# Mutating a minibinder against a VapC toxin

The target is a type II toxin-antitoxin system VapC family toxin from Brevundimonas sp.

Target sequence: MTLSNPPTVYWDSCVWIGHIAQEPDKFPATRYVVRLAGDGQRQIITSTIALAEVVKMKCGDEWVAMAASDQDPFANLLSQEWVTTVVADWDVGMKARDLFRLHMSDGLKKPQDALHLAVAVLENVSEMHTFDNKDLLRLNGKVRRDDGTLLTICTPPVPDLTEGVDADLFADQASA

Starting binder: KRRYINEVLGIRIFDYGDYTIVVVLVKDKDGDEYYLVFVYYYDDDDIYLYFLYVYPASEFKLR

Predicted complex (target, then binder):
Amino acid sequence: MTLSNPPTVYWDSCVWIGHIAQEPDKFPATRYVVRLAGDGQRQIITSTIALAEVVKMKCGDEWVAMAASDQDPFANLLSQEWVTTVVADWDVGMKARDLFRLHMSDGLKKPQDALHLAVAVLENVSEMHTFDNKDLLRLNGKVRRDDGTLLTICTPPVPDLTEGVDADLFADQASA
Amino acid sequence: KRRYINEVLGIRIFDYGDYTIVVVLVKDKDGDEYYLVFVYYYDDDDIYLYFLYVYPASEFKLR
């Protein structure tokens, strides 16, 4: 059923928000990636930075239980086998500091963006997805992995109706 | 060395105007519980992460 070692994609907060809120300019792409991940063709990597940012928008100043059994759409997505959530801890912080120093002149301005990049680099993702065209997308082709290769930073793809696998995704009656 | 989340147990947000503290209680894949503390600062309608801590809920558990 599931292929071993599917390509990995990193999702930052704005991708999750666009998916959960079903924003019209974002949801066709995010839904497509979720369907690929659910079919075992992608693994979505994210971090506790995205968790904090998505929850801050939702919860205000109250404790919210987000157990895996909750009906919260984000908690349900994070509980899926095809989503891996990395704890942003000391090693991530040290990498983010290095990336921040290297790329400040390239427009890397927000520490949380550096932390997203750090997780993507440390987890060796195939590509990083974002909708942040002011900061993160401008770093495409400038951020190196530890092996010297460049990290692709892009928006999530939309389905191509000429592809053989999911030619009618927009007409699809969702099945699971 | 990296830790991966199994589940989110609870979240609290403390908003102090100029900054916000987000506290998240999580359980990792090994069953260990951690508090994750994020401090955000607001400047001209933008948000910046200033601090991040990972704090074990059970600090001195020997194995």

Every structure and change in binding here is computed, and none was measured in the lab.

## 1. K29R and D45G

The starting binder is our first template, the design to beat. Its loop residues K29 and D45 make no lasting contact with the target. With K29R and D45G, is it predicted to become less sticky?

Result: No, stickier, and the variant becomes the template. R29 grazes target V83 and T84, while G45 stays out of contact. These contacts explain little, and neither mutation can be credited alone.

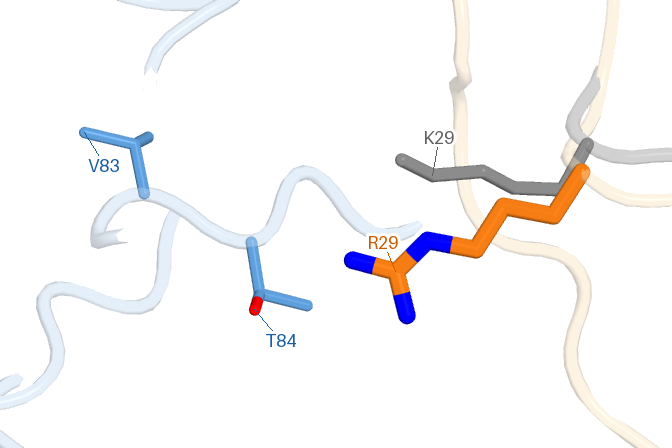
K29R beside target V83 and T84, with the old side chain gray, the new one orange and target residues blue. These views use one predicted model apiece and draw its polar contacts as dashes; the text goes by what most predictions agree on, which may be fewer bonds.

## 2. F38I

Binder F38, on the third strand, rests against target T48, I49 and A52. Does F38I reduce predicted binding?

Result: Yes, sharply, and the template stays. No reliable bound arrangement emerges. Isoleucine is still hydrophobic, but probably cannot cover this helical surface as the flat ring does.

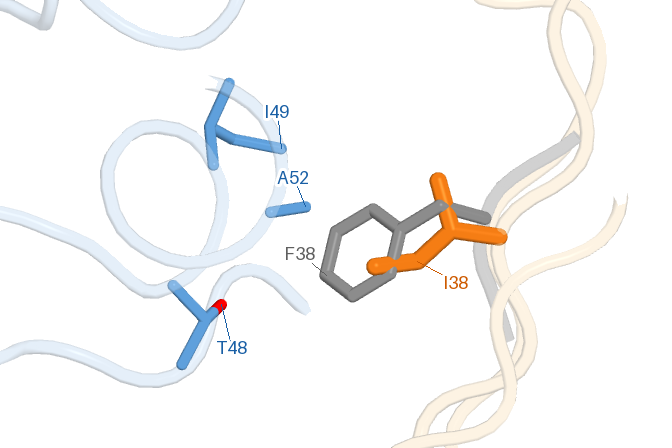
F38I laid onto the template's pose, with target T48, I49 and A52.

## 3. Y4M, R29Y and L49V

Binder Y4 lies against target T84, V86 and E123, hydrogen-bonding to E123. Binder R29 grazes target V83 and T84, while binder L49 meets target Q112 and hydrogen-bonds to it through the backbone. Would a colleague be right to expect poorer binding from Y4M, R29Y and L49V?

Result: Yes, the prediction is far poorer, and we keep the template. The binder cannot be placed with confidence. Methionine lacks tyrosine's hydroxyl, but any of these mutations could be responsible.

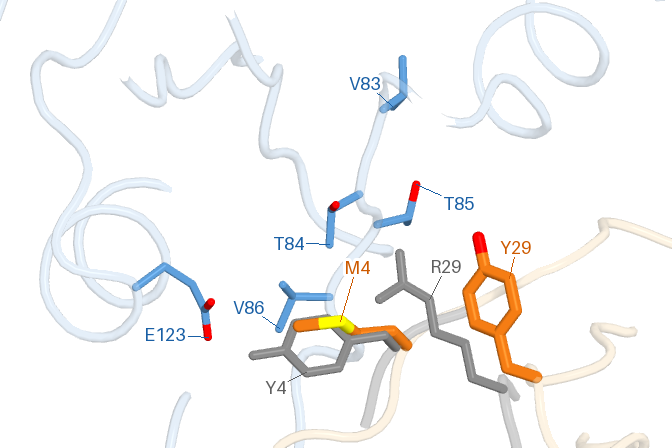
Y4M and R29Y with target V83, T84, T85, V86 and E123.

## 4. F38L, I47L and L49I

Binder F38 covers target T48, I49 and A52. On the fourth strand, binder I47 and L49 make backbone hydrogen bonds to target Q112, and I47 also touches target K56. Do F38L, I47L and L49I make the modelled binder less sticky?

Result: Yes, much less, so all are dropped. Again there is no dependable pose. Every side chain stays hydrophobic, which suggests that shape matters, though we cannot say at which position.

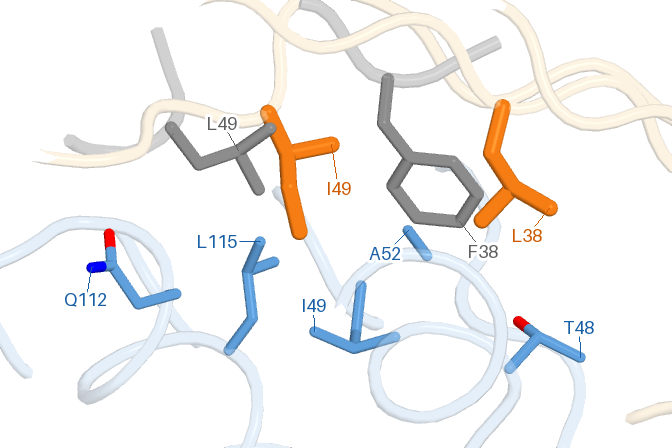
L49I and F38L with target T48, I49, A52, Q112 and L115.

## 5. Y4R, D15E and F38R

Binder Y4 contacts target T84, V86 and E123, binder D15 brushes target D61, and binder F38 covers target T48, I49 and A52. Do Y4R, D15E and F38R reduce computed binding?

Result: Yes, greatly, and the template stands. How the variant would sit is uncertain. A charge on the largely nonpolar patch under position 38 is a plausible cause, but it is not tested alone.

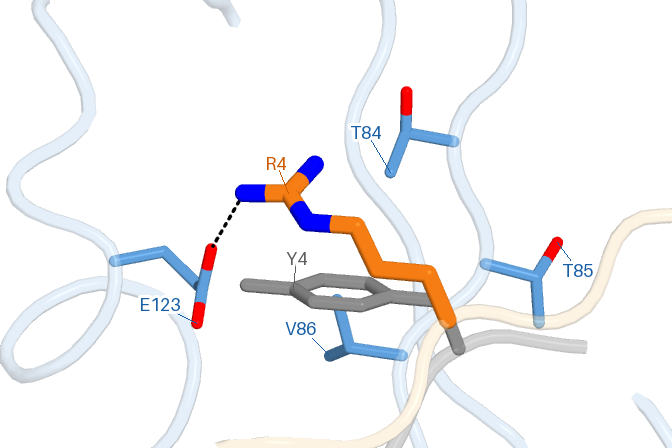
Y4R with target T84, T85, V86 and E123.

## 6. Y40E

Binder Y40, on the third strand, leans on target E53. A colleague expects Y40E to bind more poorly; do you agree?

Result: The prediction agrees, by a wide margin, and Y40 stays. E40 forms a salt bridge with target K56, but the binder shifts and loses contact with target W63 and M66. The bridge probably cannot repay losing a ring and placing an acid near target E53.

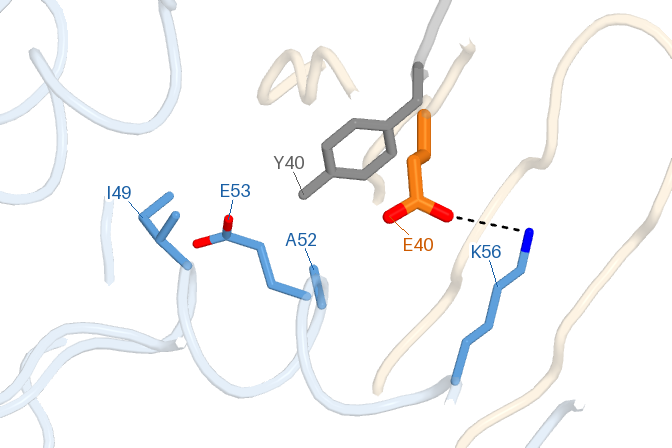
Y40E with target I49, A52, E53 and K56.

## 7. L49V

Binder L49 sits against target Q112, with a backbone hydrogen bond to it. With L49V alone, is the binder predicted to become less sticky?

Result: Yes, far less, and the template is unchanged. V49 keeps the Q112 contact and adds a bond between the backbones, while binder L52 leaves target A88. The contacts hardly explain so large a loss; perhaps leucine's particular shape seats this strand.

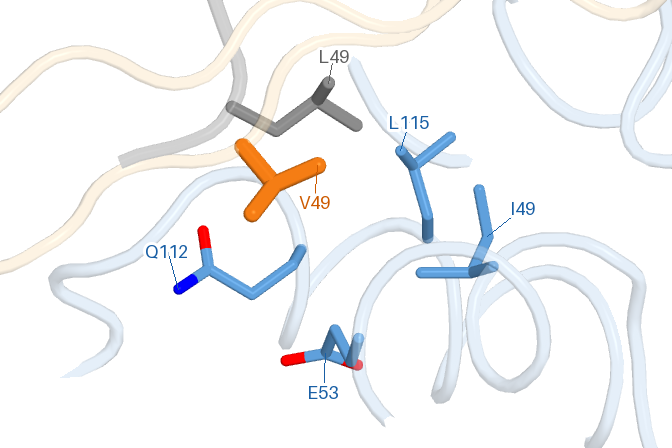
L49V with target I49, E53, Q112 and L115.

## 8. F38V

We return to binder F38, over target T48, I49 and A52. Does F38V reduce predicted binding?

Result: Yes, severely, and F38 stays. No trustworthy pose is found. Like isoleucine, valine is smaller and branches near the backbone, so it likely leaves the patch poorly filled.

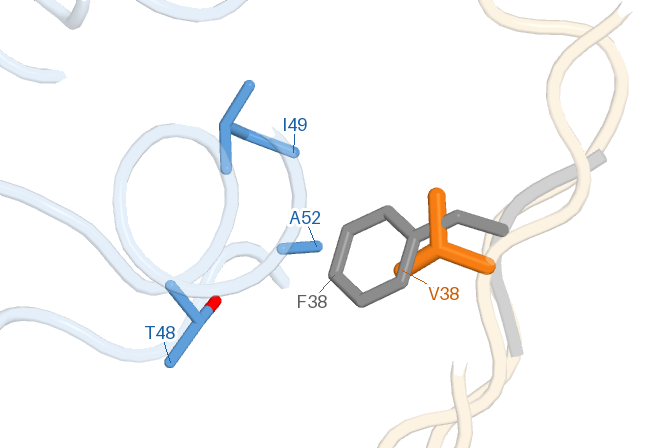
F38V with target T48, I49 and A52.

## 9. L52P

Binder L52, on the fourth strand, presses against target A88. Is a colleague right to expect poorer binding from L52P?

Result: Yes, predicted binding falls, and we keep the template. P52 only skims target A88. Proline has less reach and lacks the backbone NH used in strand pairing, either of which could matter.

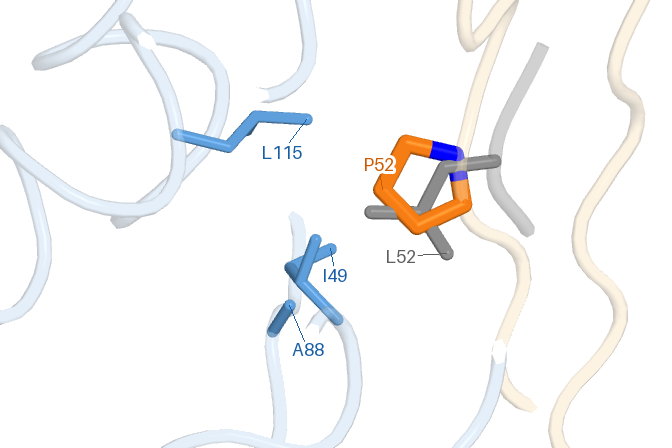
L52P with target I49, A88 and L115.

## 10. V22N, R29K and D46E

Binder V22, on the second strand, touches target A52. Binder R29 grazes target V83 and T84, and binder D46 forms a salt bridge with target K110. Do V22N, R29K and D46E make the modelled binder less sticky?

Result: Yes, and none is kept. E46 preserves the bridge, K29 loses contact, and N22 only brushes target A52 and K56. A polar amide may suit that spot poorly, though the effects cannot be separated.

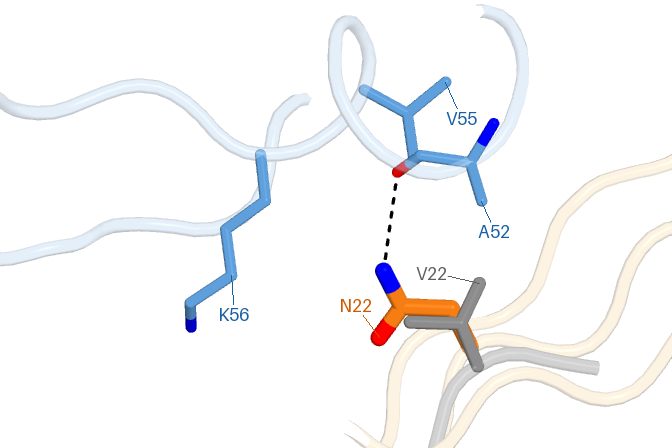
V22N with target A52, V55 and K56.

## 11. T20R

Binder T20, on the second strand, lies against target K56. Does T20R reduce computed binding?

Result: No, it increases it, giving a new template. R20 itself only grazes target V55. Elsewhere, binder I13 takes over from I11 against target V55, and binder Y40 gains a hydrogen bond to target E53. The benefit may therefore be indirect.

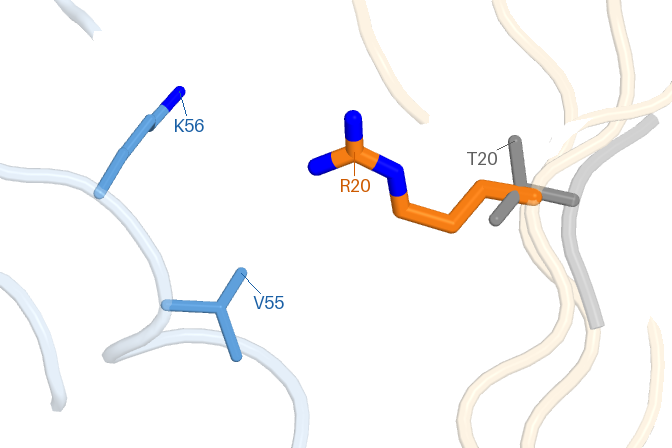
T20R with target V55 and K56.

## 12. I5F

Binder I5, in the N-terminal loop, touches target T48, T85 and V87, its backbone hydrogen-bonded to that of T85. Would you side with a colleague who expects I5F to bind more poorly?

Result: Your colleague matches the prediction, and I5 stays. F5 keeps the backbone bond and reaches target L51 and L78, but loses V87. The ring may fit less well despite its longer reach.

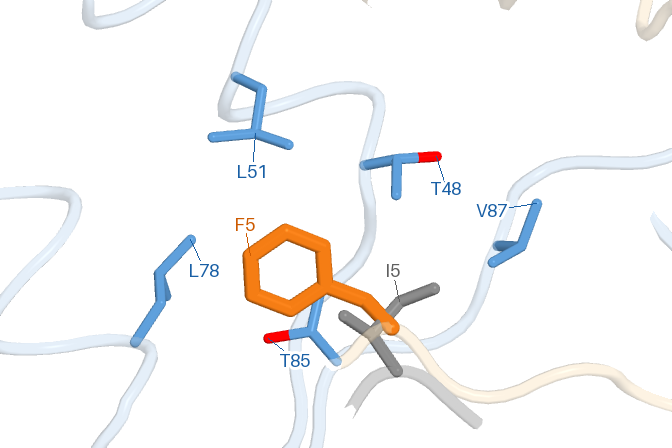
I5F with target T48, L51, L78, T85 and V87.

## 13. V24I, Y40F and L52M

Binder V24, on the second strand, brushes target L51. Binder Y40 touches target A52 and E53, hydrogen-bonding to E53, and binder L52 meets target A88. With V24I, Y40F and L52M, is the binder predicted to become less sticky?

Result: No, stickier, and all three enter the template. I24 settles against target L51 and A52, F40 gives up the hydrogen bond but adds target I49, and M52 extends to target L115. Fuller hydrophobic packing probably helps, though no single mutation can claim the gain.

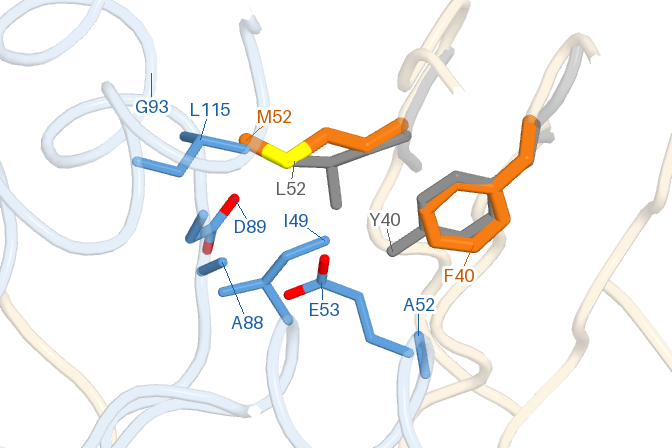
Y40F and L52M with target I49, A52, E53, A88, D89, G93 and L115.

## 14. I13V and I47E

Binder I13, on the first strand, touches target V55, and binder I47 makes a backbone hydrogen bond to target Q112. Do I13V and I47E reduce predicted binding?

Result: No, binding roughly holds, and the template stays. V13 meets target C59 instead. E47 keeps the backbone bond and pairs with target K56, but sits near the like-charged target E53, while binder D46 loses its bridge to target K110. Gains and losses may cancel.

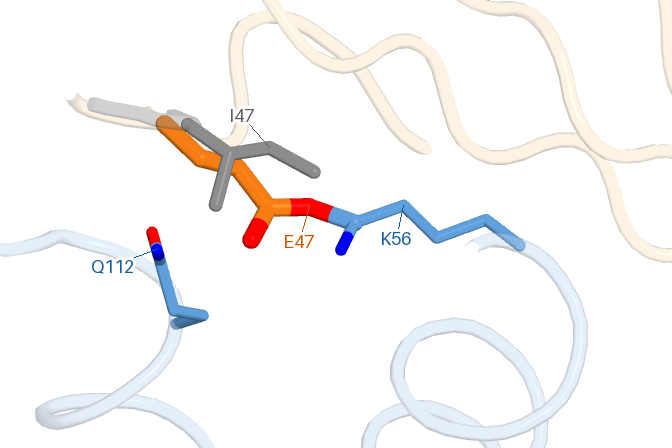
I47E with target K56 and Q112.

## 15. L49Q

Binder L49 now touches target I49 as well as Q112, still with its backbone hydrogen bond. Is a colleague right to expect poorer binding from L49Q?

Result: Yes, predicted binding is far weaker, and L49 stays. Q49 has no lasting target contact, and binder F40 loses target I49 and E53. Since valine also fares badly, this site seems to need both leucine's shape and its hydrophobicity.

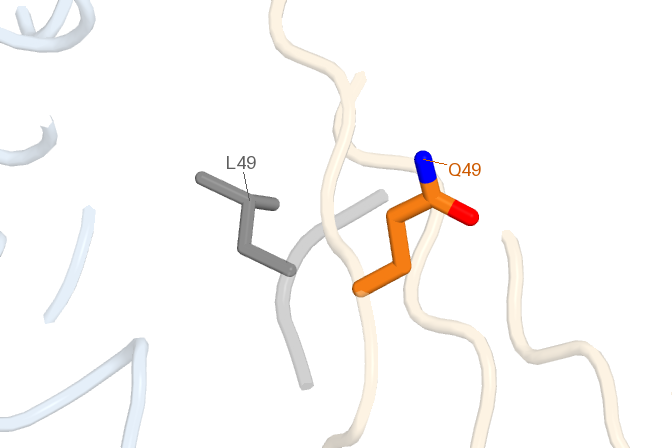
L49Q with the old binder laid onto the new pose and no target residue near enough to draw.

## 16. I13W, L49Y and M52I

Binder I13 touches target V55, binder L49 meets target I49 and Q112, and binder M52 spans target A88 and L115. Do I13W, L49Y and M52I make the modelled binder less sticky?

Result: Yes, much less, and all are discarded. W13 keeps target V55, I52 trades target L115 for D89, and Y49 loses contact. Earlier trials make position 49 the likeliest cause, without proving it.

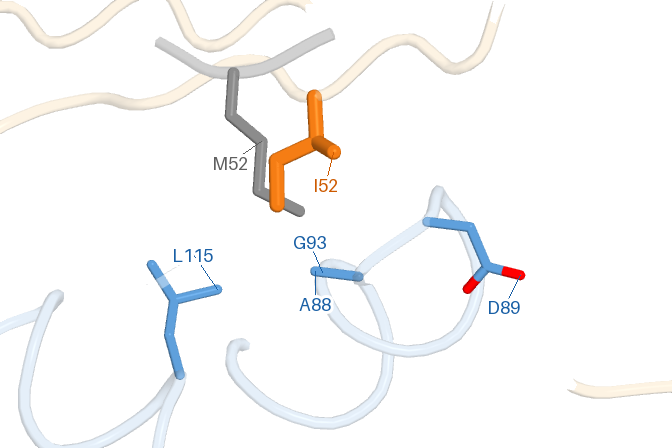
M52I with target A88, D89, G93 and L115.

## 17. I11V, I24Q and F38W

Binder I11 touches target L51, binder I24 touches target L51 and A52, and binder F38 covers target T48, I49 and A52. Do I11V, I24Q and F38W reduce computed binding?

Result: Yes, greatly, and the template stands. V11 only grazes target W63 and V64. Q24 and W38 keep their predecessors' partners, and Q24 adds a hydrogen bond to target L51's backbone. Added bulk, added polarity or the lost packing at position 11 could each contribute.

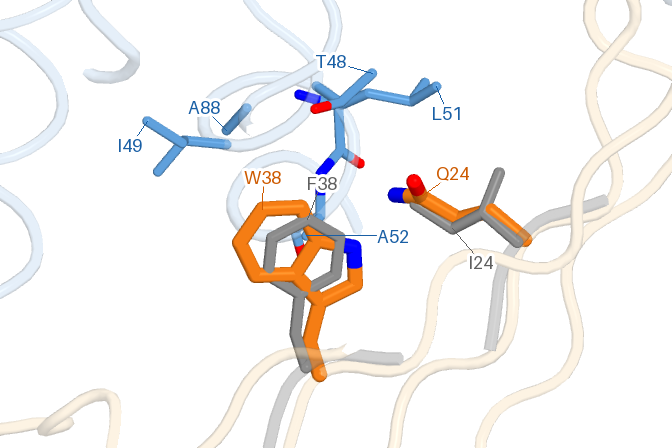
F38W and I24Q with target T48, I49, L51, A52 and A88.

## What this target wants

The best design comes from trial 13 and carries T20R, V24I, K29R, Y40F, D45G and L52M. It is predicted to bind far better than the starting binder, with a confidently modelled interface.

Final binder: KRRYINEVLGIRIFDYGDYRIVVILVKDRDGDEYYLVFVFYYDDGDIYLYFMYVYPASEFKLR

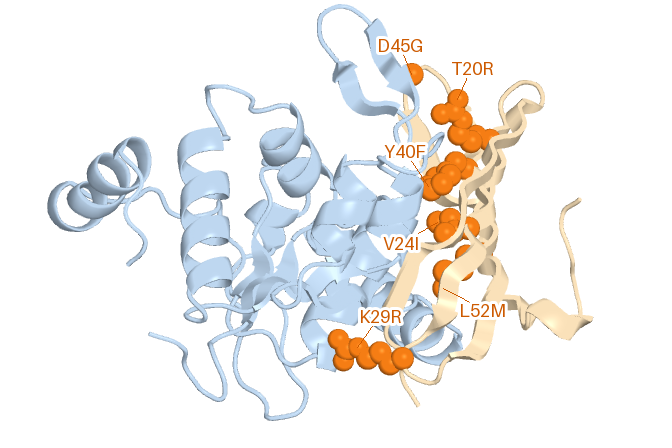
The final complex, with the target pale blue, the binder pale orange and mutated side chains as orange spheres.

The predictions favor a closely fitted hydrophobic face against the target's T48 to E53 helix. On the binder, they favor phenylalanine at 38, leucine at 49, a ring at 40, and isoleucine over phenylalanine at 5. Binder V22 and I24 extend this face, and M52 reaches target A88 and L115, though these were tested only alongside other mutations.

Polar contacts surround that core. Binder R2 and Y4 engage target E123, binder R3 pairs with target D89, and binder D46 with target K110. Backbone hydrogen bonds tie binder R3 and I5 to target V87 and T85, and binder I47 and L49 to target Q112. Arginine is favored over threonine at binder position 20, despite lying near target K56 in the final model.

The predictions argue against smaller branched side chains at binder positions 38 and 49, glutamine at 49, glutamate at 40 and proline at 52. Here, a new salt bridge or hydrogen bond is no dependable substitute for a hydrophobic side chain that fits.